The target was a bacterial PglD N-terminal domain-containing protein.

Target sequence: MARQLVIYGAGGFGREVLQVVRDINGARPGTWDVVGFALDEQFVSASLVQGLPVVGSVDWLARNPQVEVVIAIGAPAARCRIARRIAQEVGNRFATLVHPRAWLGQNVQVGEGSVICAGALVTTDISIASHVHVNIGATIGHDAILGDFVTLNPSVNVSGNVHLAEGVEVGTGSVLLPKVIVGEWAIVGAGAVVTREVPADATVVGAPARVIKTRSHGWQGQ

Starting minibinder sequence: GLTLADLDAASVESEAGKVRQFLMGLELYDKGEFESFDDLSDKLAKKFGVKDEDEFFAFVYSASDMAVDPEAAAKAVVAYVKKQ

Predicted starting complex, target first:
């Protein structure tokens, strides 16, 4: 029997995750039964999203404990908040999605709730933690370590031995040079070339990347 | 077309004005008028009189992914500001 799934988040990435699920079903018929989309209460509406309903919020998940959840919110802070709320308040299982056209080499770990999109190339000896997004065309080199809630946007190149701490978001088309360490909850702007360590809570932009903003410690949970 | 000066001049006294302001900001962001989303967020926080710009950033940065469309995101952001 197909496993029931709700996609938490109905924006552009939510629709892309729906496509990931449909492609998984295309490769292995009967894998997923997508029930619809869930949103935080203030966003819930009667809208259809690509023909599927917005079914509700966390209360709906509580009434449907057999339904698995994938969180399709690109911003790591919000994804973390939603994941923790679901885990603490209702306990629905988190689905892990790997697109049939992603390539994963040997000794790759992928944590629960993570989404690996089409065209991702993940080489070897790589640790991908929980609720990580590896978007279309991203590449991850040998011995990389990605913490919980990391977001790699499209076409990001993560070189070998790169460490991305919890909650790091890497903007579209960015390049991280070998052995770079990016501190927790940092944001790498689109198209950046990161050549040096990025401090926690910093936003960096440019080539070579430079810090343009540092937020207070714990900003992601405020 | 829409410019940063237009954004600066627009009234935010009403809830509808704030919704329009948010949508104008997103349009300018999509056109590359901001170096980062941080800059857009901080400008909006200032115009809306938000006390905690980091808390505002955390909410607003994800709003487009959460909402079904940009207007829904804008309305949620304005409601969030009202409750502050």

All structures and binding effects here were computed rather than measured, so they may be mistaken.

The first mutant, D65N, was predicted to be a weaker binder than the starting design. D65, in the binder's fourth helix, had rested against target I73, with hydrogen bonds to the backbone of target loop residues A10, G11 and G74. Asparagine gave these up for contact with target A75, and the binder's F59 and M66 also lost packing. The two side chains are similar in size, so the loops may have favored aspartate's charge, which suits backbone NH groups.

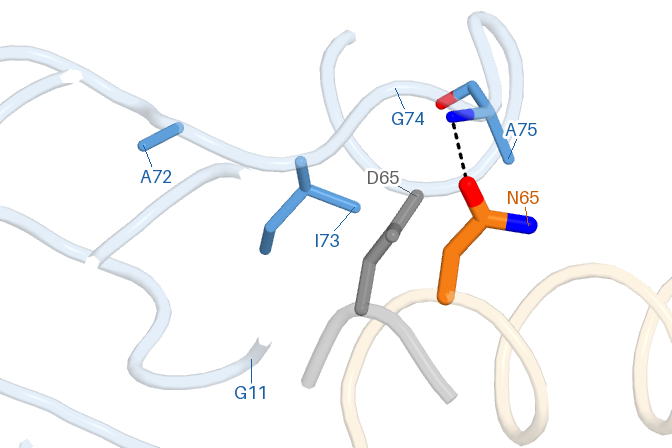
D65N beside target G11, I73, G74 and A75, with the old side chain in gray, the new one in orange and target residues in blue. Throughout, dashed lines are the polar contacts of just the one model drawn; the text follows the consensus of the predictions, so the two can differ.

F57V was expected to weaken binding greatly. The phenylalanine, also in the fourth helix, had lain against target I187, R215 and W219, whereas with valine the binder could not be placed reliably on the target. A short, branched side chain probably could not span the surface that the ring had covered.

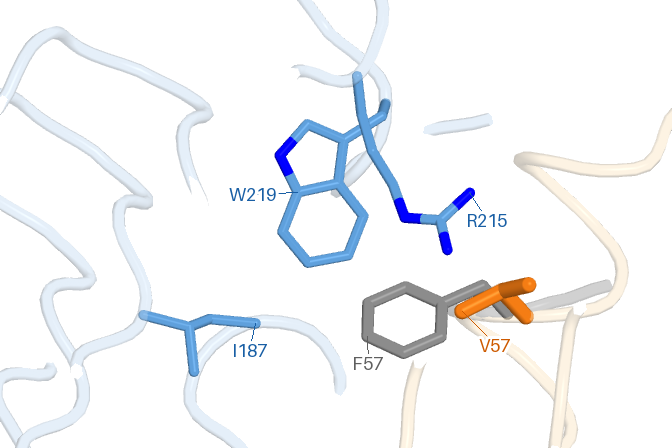
F57V laid onto the earlier design's pose, with target I187, R215 and W219.

The D38E mutant was modelled as binding about as well as the starting design, and was not kept. In the binder's third helix, either acid formed a hydrogen bond with target T203 and a salt bridge with target R215. The longer glutamate added packing against R215, while some packing elsewhere fell away. Preserving the polar contacts seemed to matter more than length.

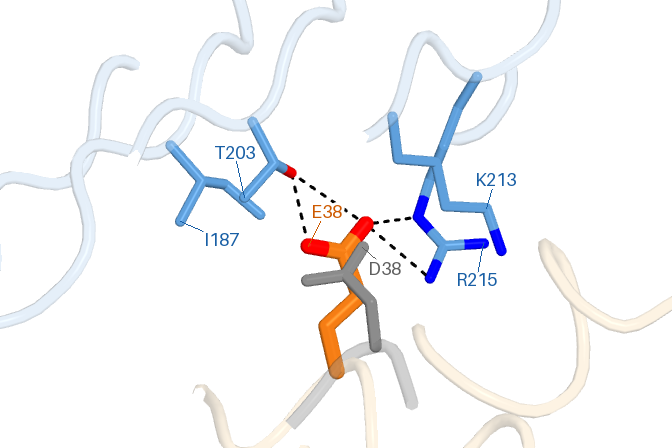
D38E with target I187, T203, K213 and R215.

Once D65L was introduced, the predicted binding became far weaker. No dependable arrangement of the complex emerged. Leucine's side chain cannot form hydrogen bonds, so it was probably a poor partner for the target backbone around G11 and G74. Together with D65N, this suggested a need for a small, charged acceptor.

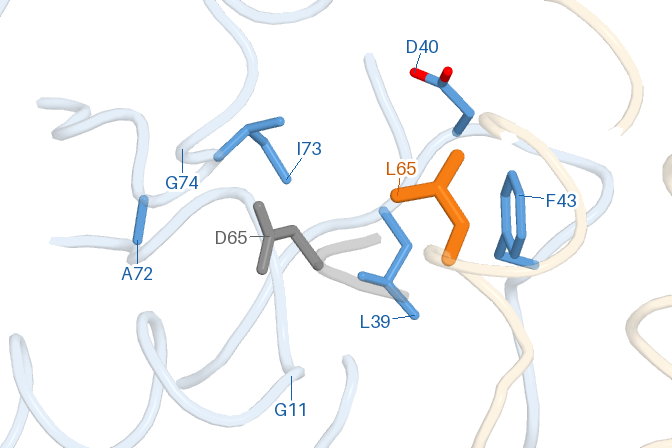
D65L superimposed on the earlier design's pose, near target G11, D40, I73 and G74.

The D54W mutant was predicted to be a much weaker binder than the starting design. D54, early in the fourth helix, had formed a salt bridge with target R215, hydrogen-bonded to target S216 and touched target W219. With tryptophan, the binder's position became uncertain. The bulky, neutral ring could not replace the charge pairing and may also have crowded the site.

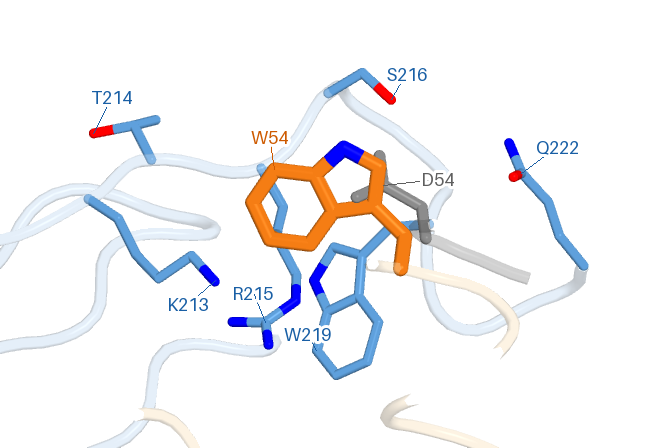
D54W among target K213, R215, S216 and W219.

Y61Q was expected to improve binding, and this mutant became the best design so far. The tyrosine, midway along the fourth helix, had contacted target A75, E169 and I187 and hydrogen-bonded to E169. Glutamine kept that bond and the A75 contact with less bulk. Nearby, binder D65 gained a hydrogen bond to the backbone of target A75 and lost those to A10 and G11. The slimmer residue may have let the helix settle differently, though the contacts alone did not explain the gain.

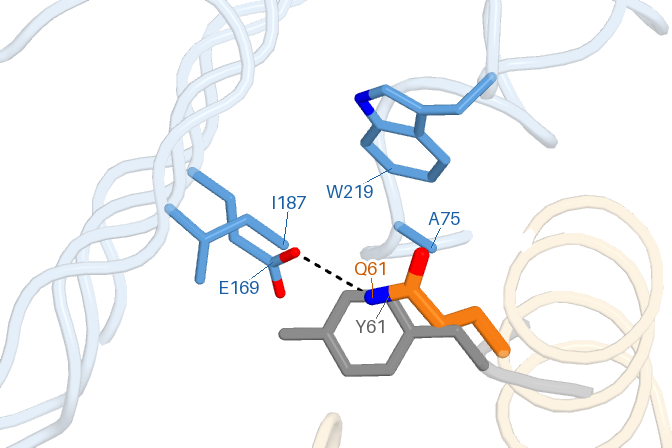
Y61Q with target A75, E169, I187 and W219.

The F57S mutant, built with Y61Q in place, was computed to bind less tightly than the best design so far. Serine only grazed target R215, giving up the ring's packing with I187 and W219, and binder D38 lost its hold on target T203. As with valine, the likely cost was leaving a nonpolar patch uncovered.

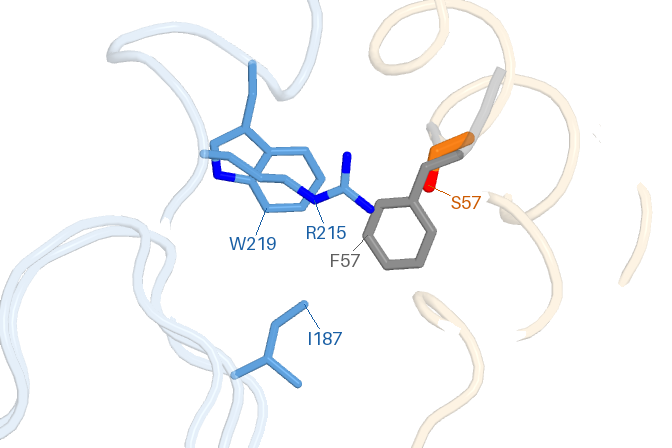
F57S beside target I187, R215 and W219.

With E53P introduced, the predicted binding became neither tighter nor weaker, and the change was left out. The glutamate's salt bridge to target K213 gave way to a glancing contact between proline and target R215. That bridge appeared dispensable, and proline was perhaps tolerated because it sat near the start of the fourth helix, where its missing backbone NH matters least.

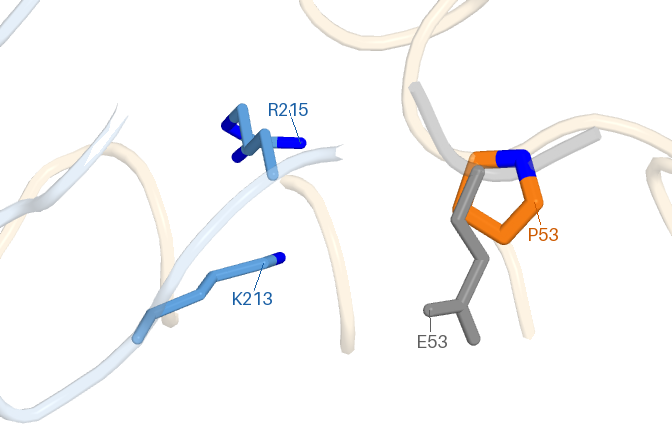
E53P near target K213 and R215.

The E35I mutant was predicted to be a far weaker binder than the best design so far. In that design, the binder's loop residue E35 only brushed target V205 and I212, and isoleucine made no lasting contact. So small a difference did not explain so large a drop. E35 had paired with target R210 in the starting design, however, so its negative charge may have mattered.

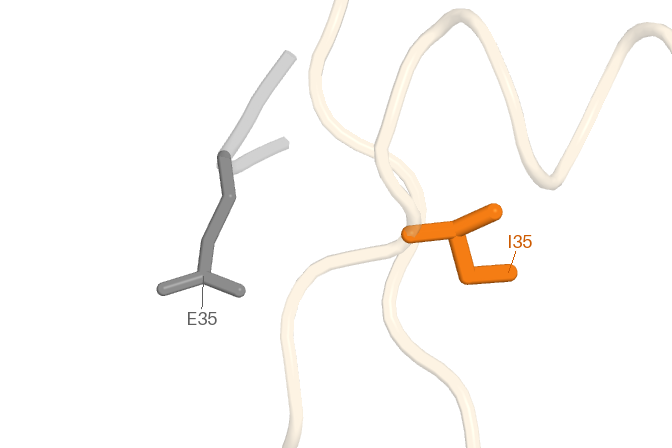
E35I, with the old binder laid onto the new pose and no target residue near enough to draw.

S64L/M66Q was expected to improve binding, and both of these fourth-helix changes were carried forward. Neither serine nor leaucine at position 64 touched the target consistently. M66 had nestled among target Y8, L39, F43, I73 and I82. Glutamine stayed against F43 and I73, kept the backbone hydrogen bond with A10, and added hydrogen bonds to the backbone and side chain of target D40. Binder D65 also regained its bond to target G11, and binder V68 met target A46. The D40 bonds were a plausible source of the gain, as was leucine's preference for helices, but the two changes were not tested separately.

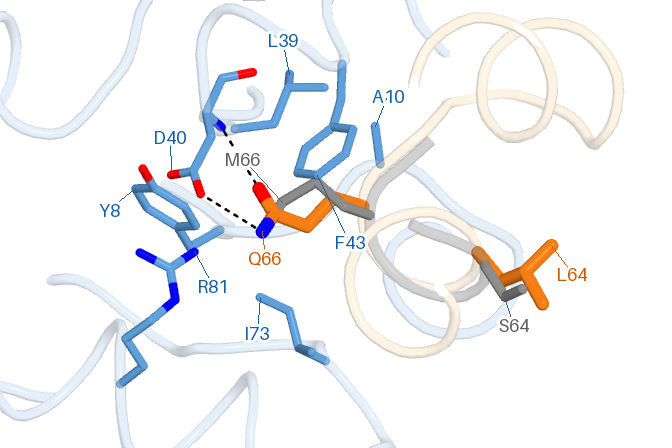
S64L/M66Q with target Y8, A10, L39, D40, F43 and I73.

The F57M mutant was modelled as binding less tightly than the best design so far. Methionine still reached target R215 and W219 but missed I187, while binder D54 and Q61 lost their hydrogen bonds to target S216 and E169, respectively. Being large and nonpolar was apparently not enough, which pointed to the value of the flat, rigid ring.

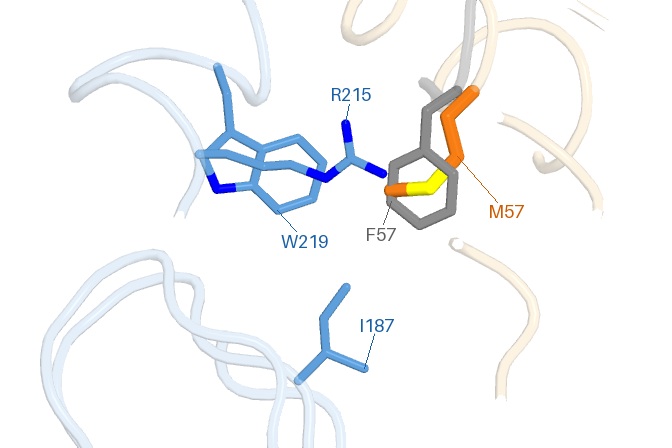
F57M against target I187, R215 and W219.

Once A58I was introduced, the design became a tighter binder in the prediction, and the change was kept. Alanine at this fourth-helix position had scarcely reached target W219. Isoleucine met A77, A78 and R81 on a target helix as well as W219 and Q220 on a target loop. Binder E55 gained a salt bridge with R81, although binder D42 lost its bridge to target R215 and binder D54 its bonds to target S216. Filling the gap between helix and loop seemed to outweigh those polar losses.

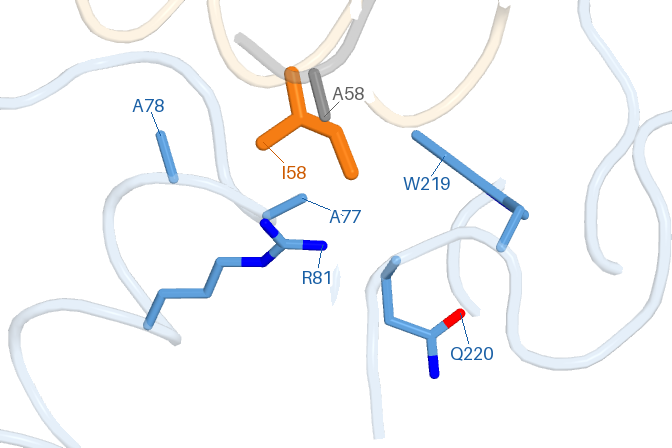
A58I among target A77, A78, R81, W219 and Q220.

The Q66D mutant was predicted to be a much weaker binder than the best design so far. Aspartate retained most of glutamine's packing and the hydrogen bonds to the target backbone. However, it lost the bond to the side chain of target D40 and put a negative charge beside that acid. Repulsion probably overwhelmed an otherwise similar fit.

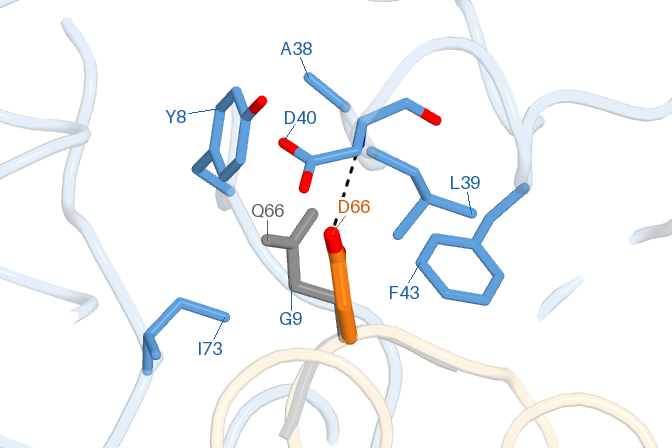
Q66D with target G9, L39, D40, F43 and I73.

E55T was expected to leave binding about as it was, and was not adopted. Threonine at this fourth-helix position lost the salt bridge to target R81 and found no stable partner in its place. The bridge apparently contributed little, as often happens when water competes for both charges.

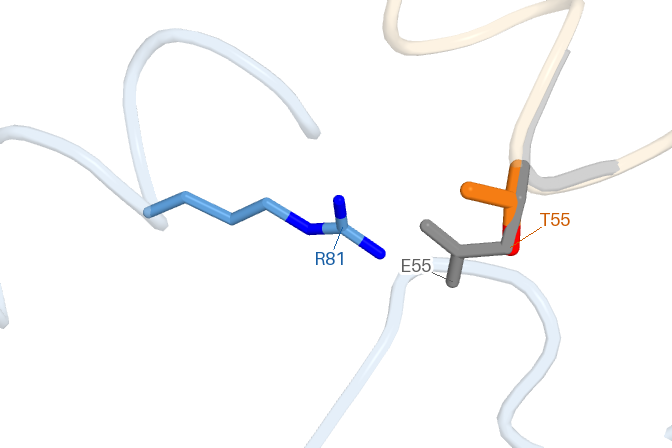
E55T beside target R81.

The Q66F mutant was computed to bind less tightly than the best design so far. The ring extended the packing to target Y8 and I82, but glutamine's hydrogen bonds to target D40 disappeared, and binder I58 lost touch with target A78. Satisfying the polar edge of this pocket seemed to be worth more than filling it further.

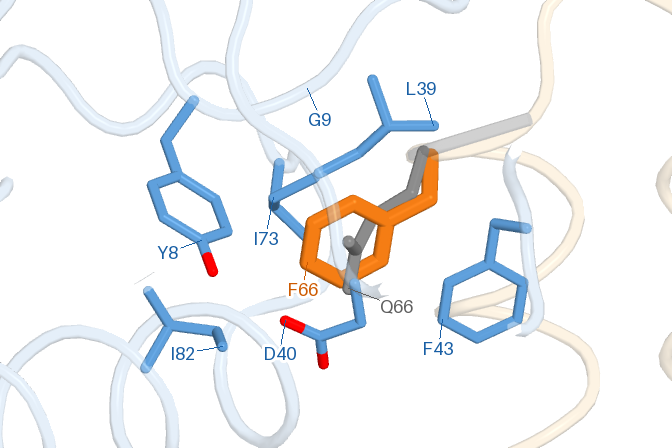
Q66F among target Y8, L39, D40, F43, I73 and I82.

Once I58S/Q66M was introduced, the predicted binding became far weaker. Serine exchanged isoleucine's broad packing for a hydrogen bond to target R81, while methionine reached target Y8 and I82 but made no bonds to D40. Binder D42 and D54 recovered their earlier polar contacts, and binder E55 lost its salt bridge. Either change could have contributed to the drop, and their shares could not be separated.

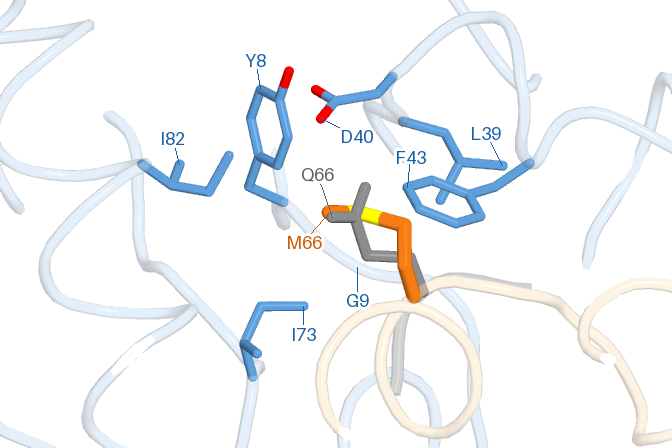
The Q66M change with target Y8, L39, D40, F43, I73 and I82.

The E55Q mutant was predicted to be essentially no different in binding from the best design so far, so glutamate stayed. Glutamine replaced the salt bridge with hydrogen bonds to target R81 and the backbone of target G221. Like E55T, it suggested that this position did not need a charge.

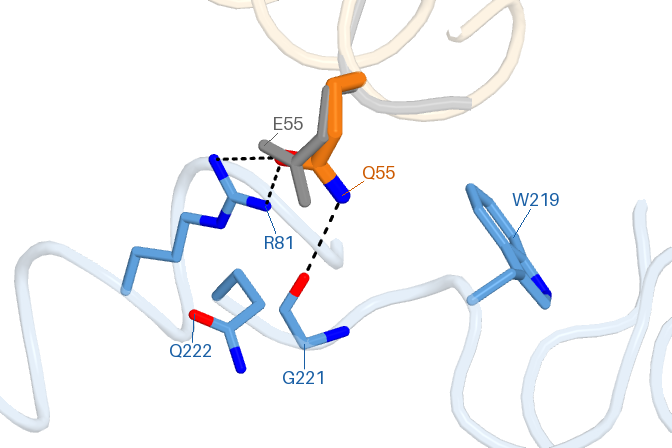
E55Q with target R81, W219, G221 and Q222.

The best design overall carried A58I/Y61Q/S64L/M66Q. It was predicted to bind far better than the starting design, and its interface was modelled with confidence.

Final sequence: GLTLADLDAASVESEAGKVRQFLMGLELYDKGEFESFDDLSDKLAKKFGVKDEDEFFIFVQSALDQAVDPEAAAKAVVAYVKKQ

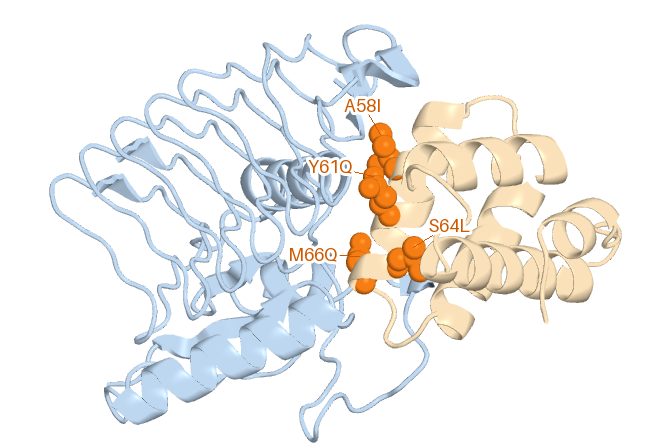
The whole final complex, with the target in pale blue, the binder in pale orange and the side chains that differ from the start as orange spheres.

Against this target, the predictions favored a binder whose fourth helix combined nonpolar packing with well-placed polar groups. They preferred an aromatic ring at binder position 57, over target I187, R215 and W219, and a substantial nonpolar side chain such as isoleucine at 58, between target W219 and the helix bearing R81. Glutamine was favored over tyrosine at 61, and aspartate over asparagine or leucine at 65, facing the target's loop backbone. At 66, the preference was for a neutral amide that could lie against target F43 and I73 while hydrogen-bonding to D40. Leucine at 64 accompanied that glutamine, but its own value remained unknown.

Around this core, the favored design set the acids E35, D38, D42 and D54 opposite the target's basic stretch of R210, K213 and R215. Binder positions 53 and 55 tolerated losing their charge, and 38 accepted either acid. What the predictions argued against was replacing the ring at 57 with a smaller or more flexible side chain, putting hydrophobic residues in place of the acids at 35, 54 or 65, and giving position 66 either a phenyl ring or a negative charge next to target D40.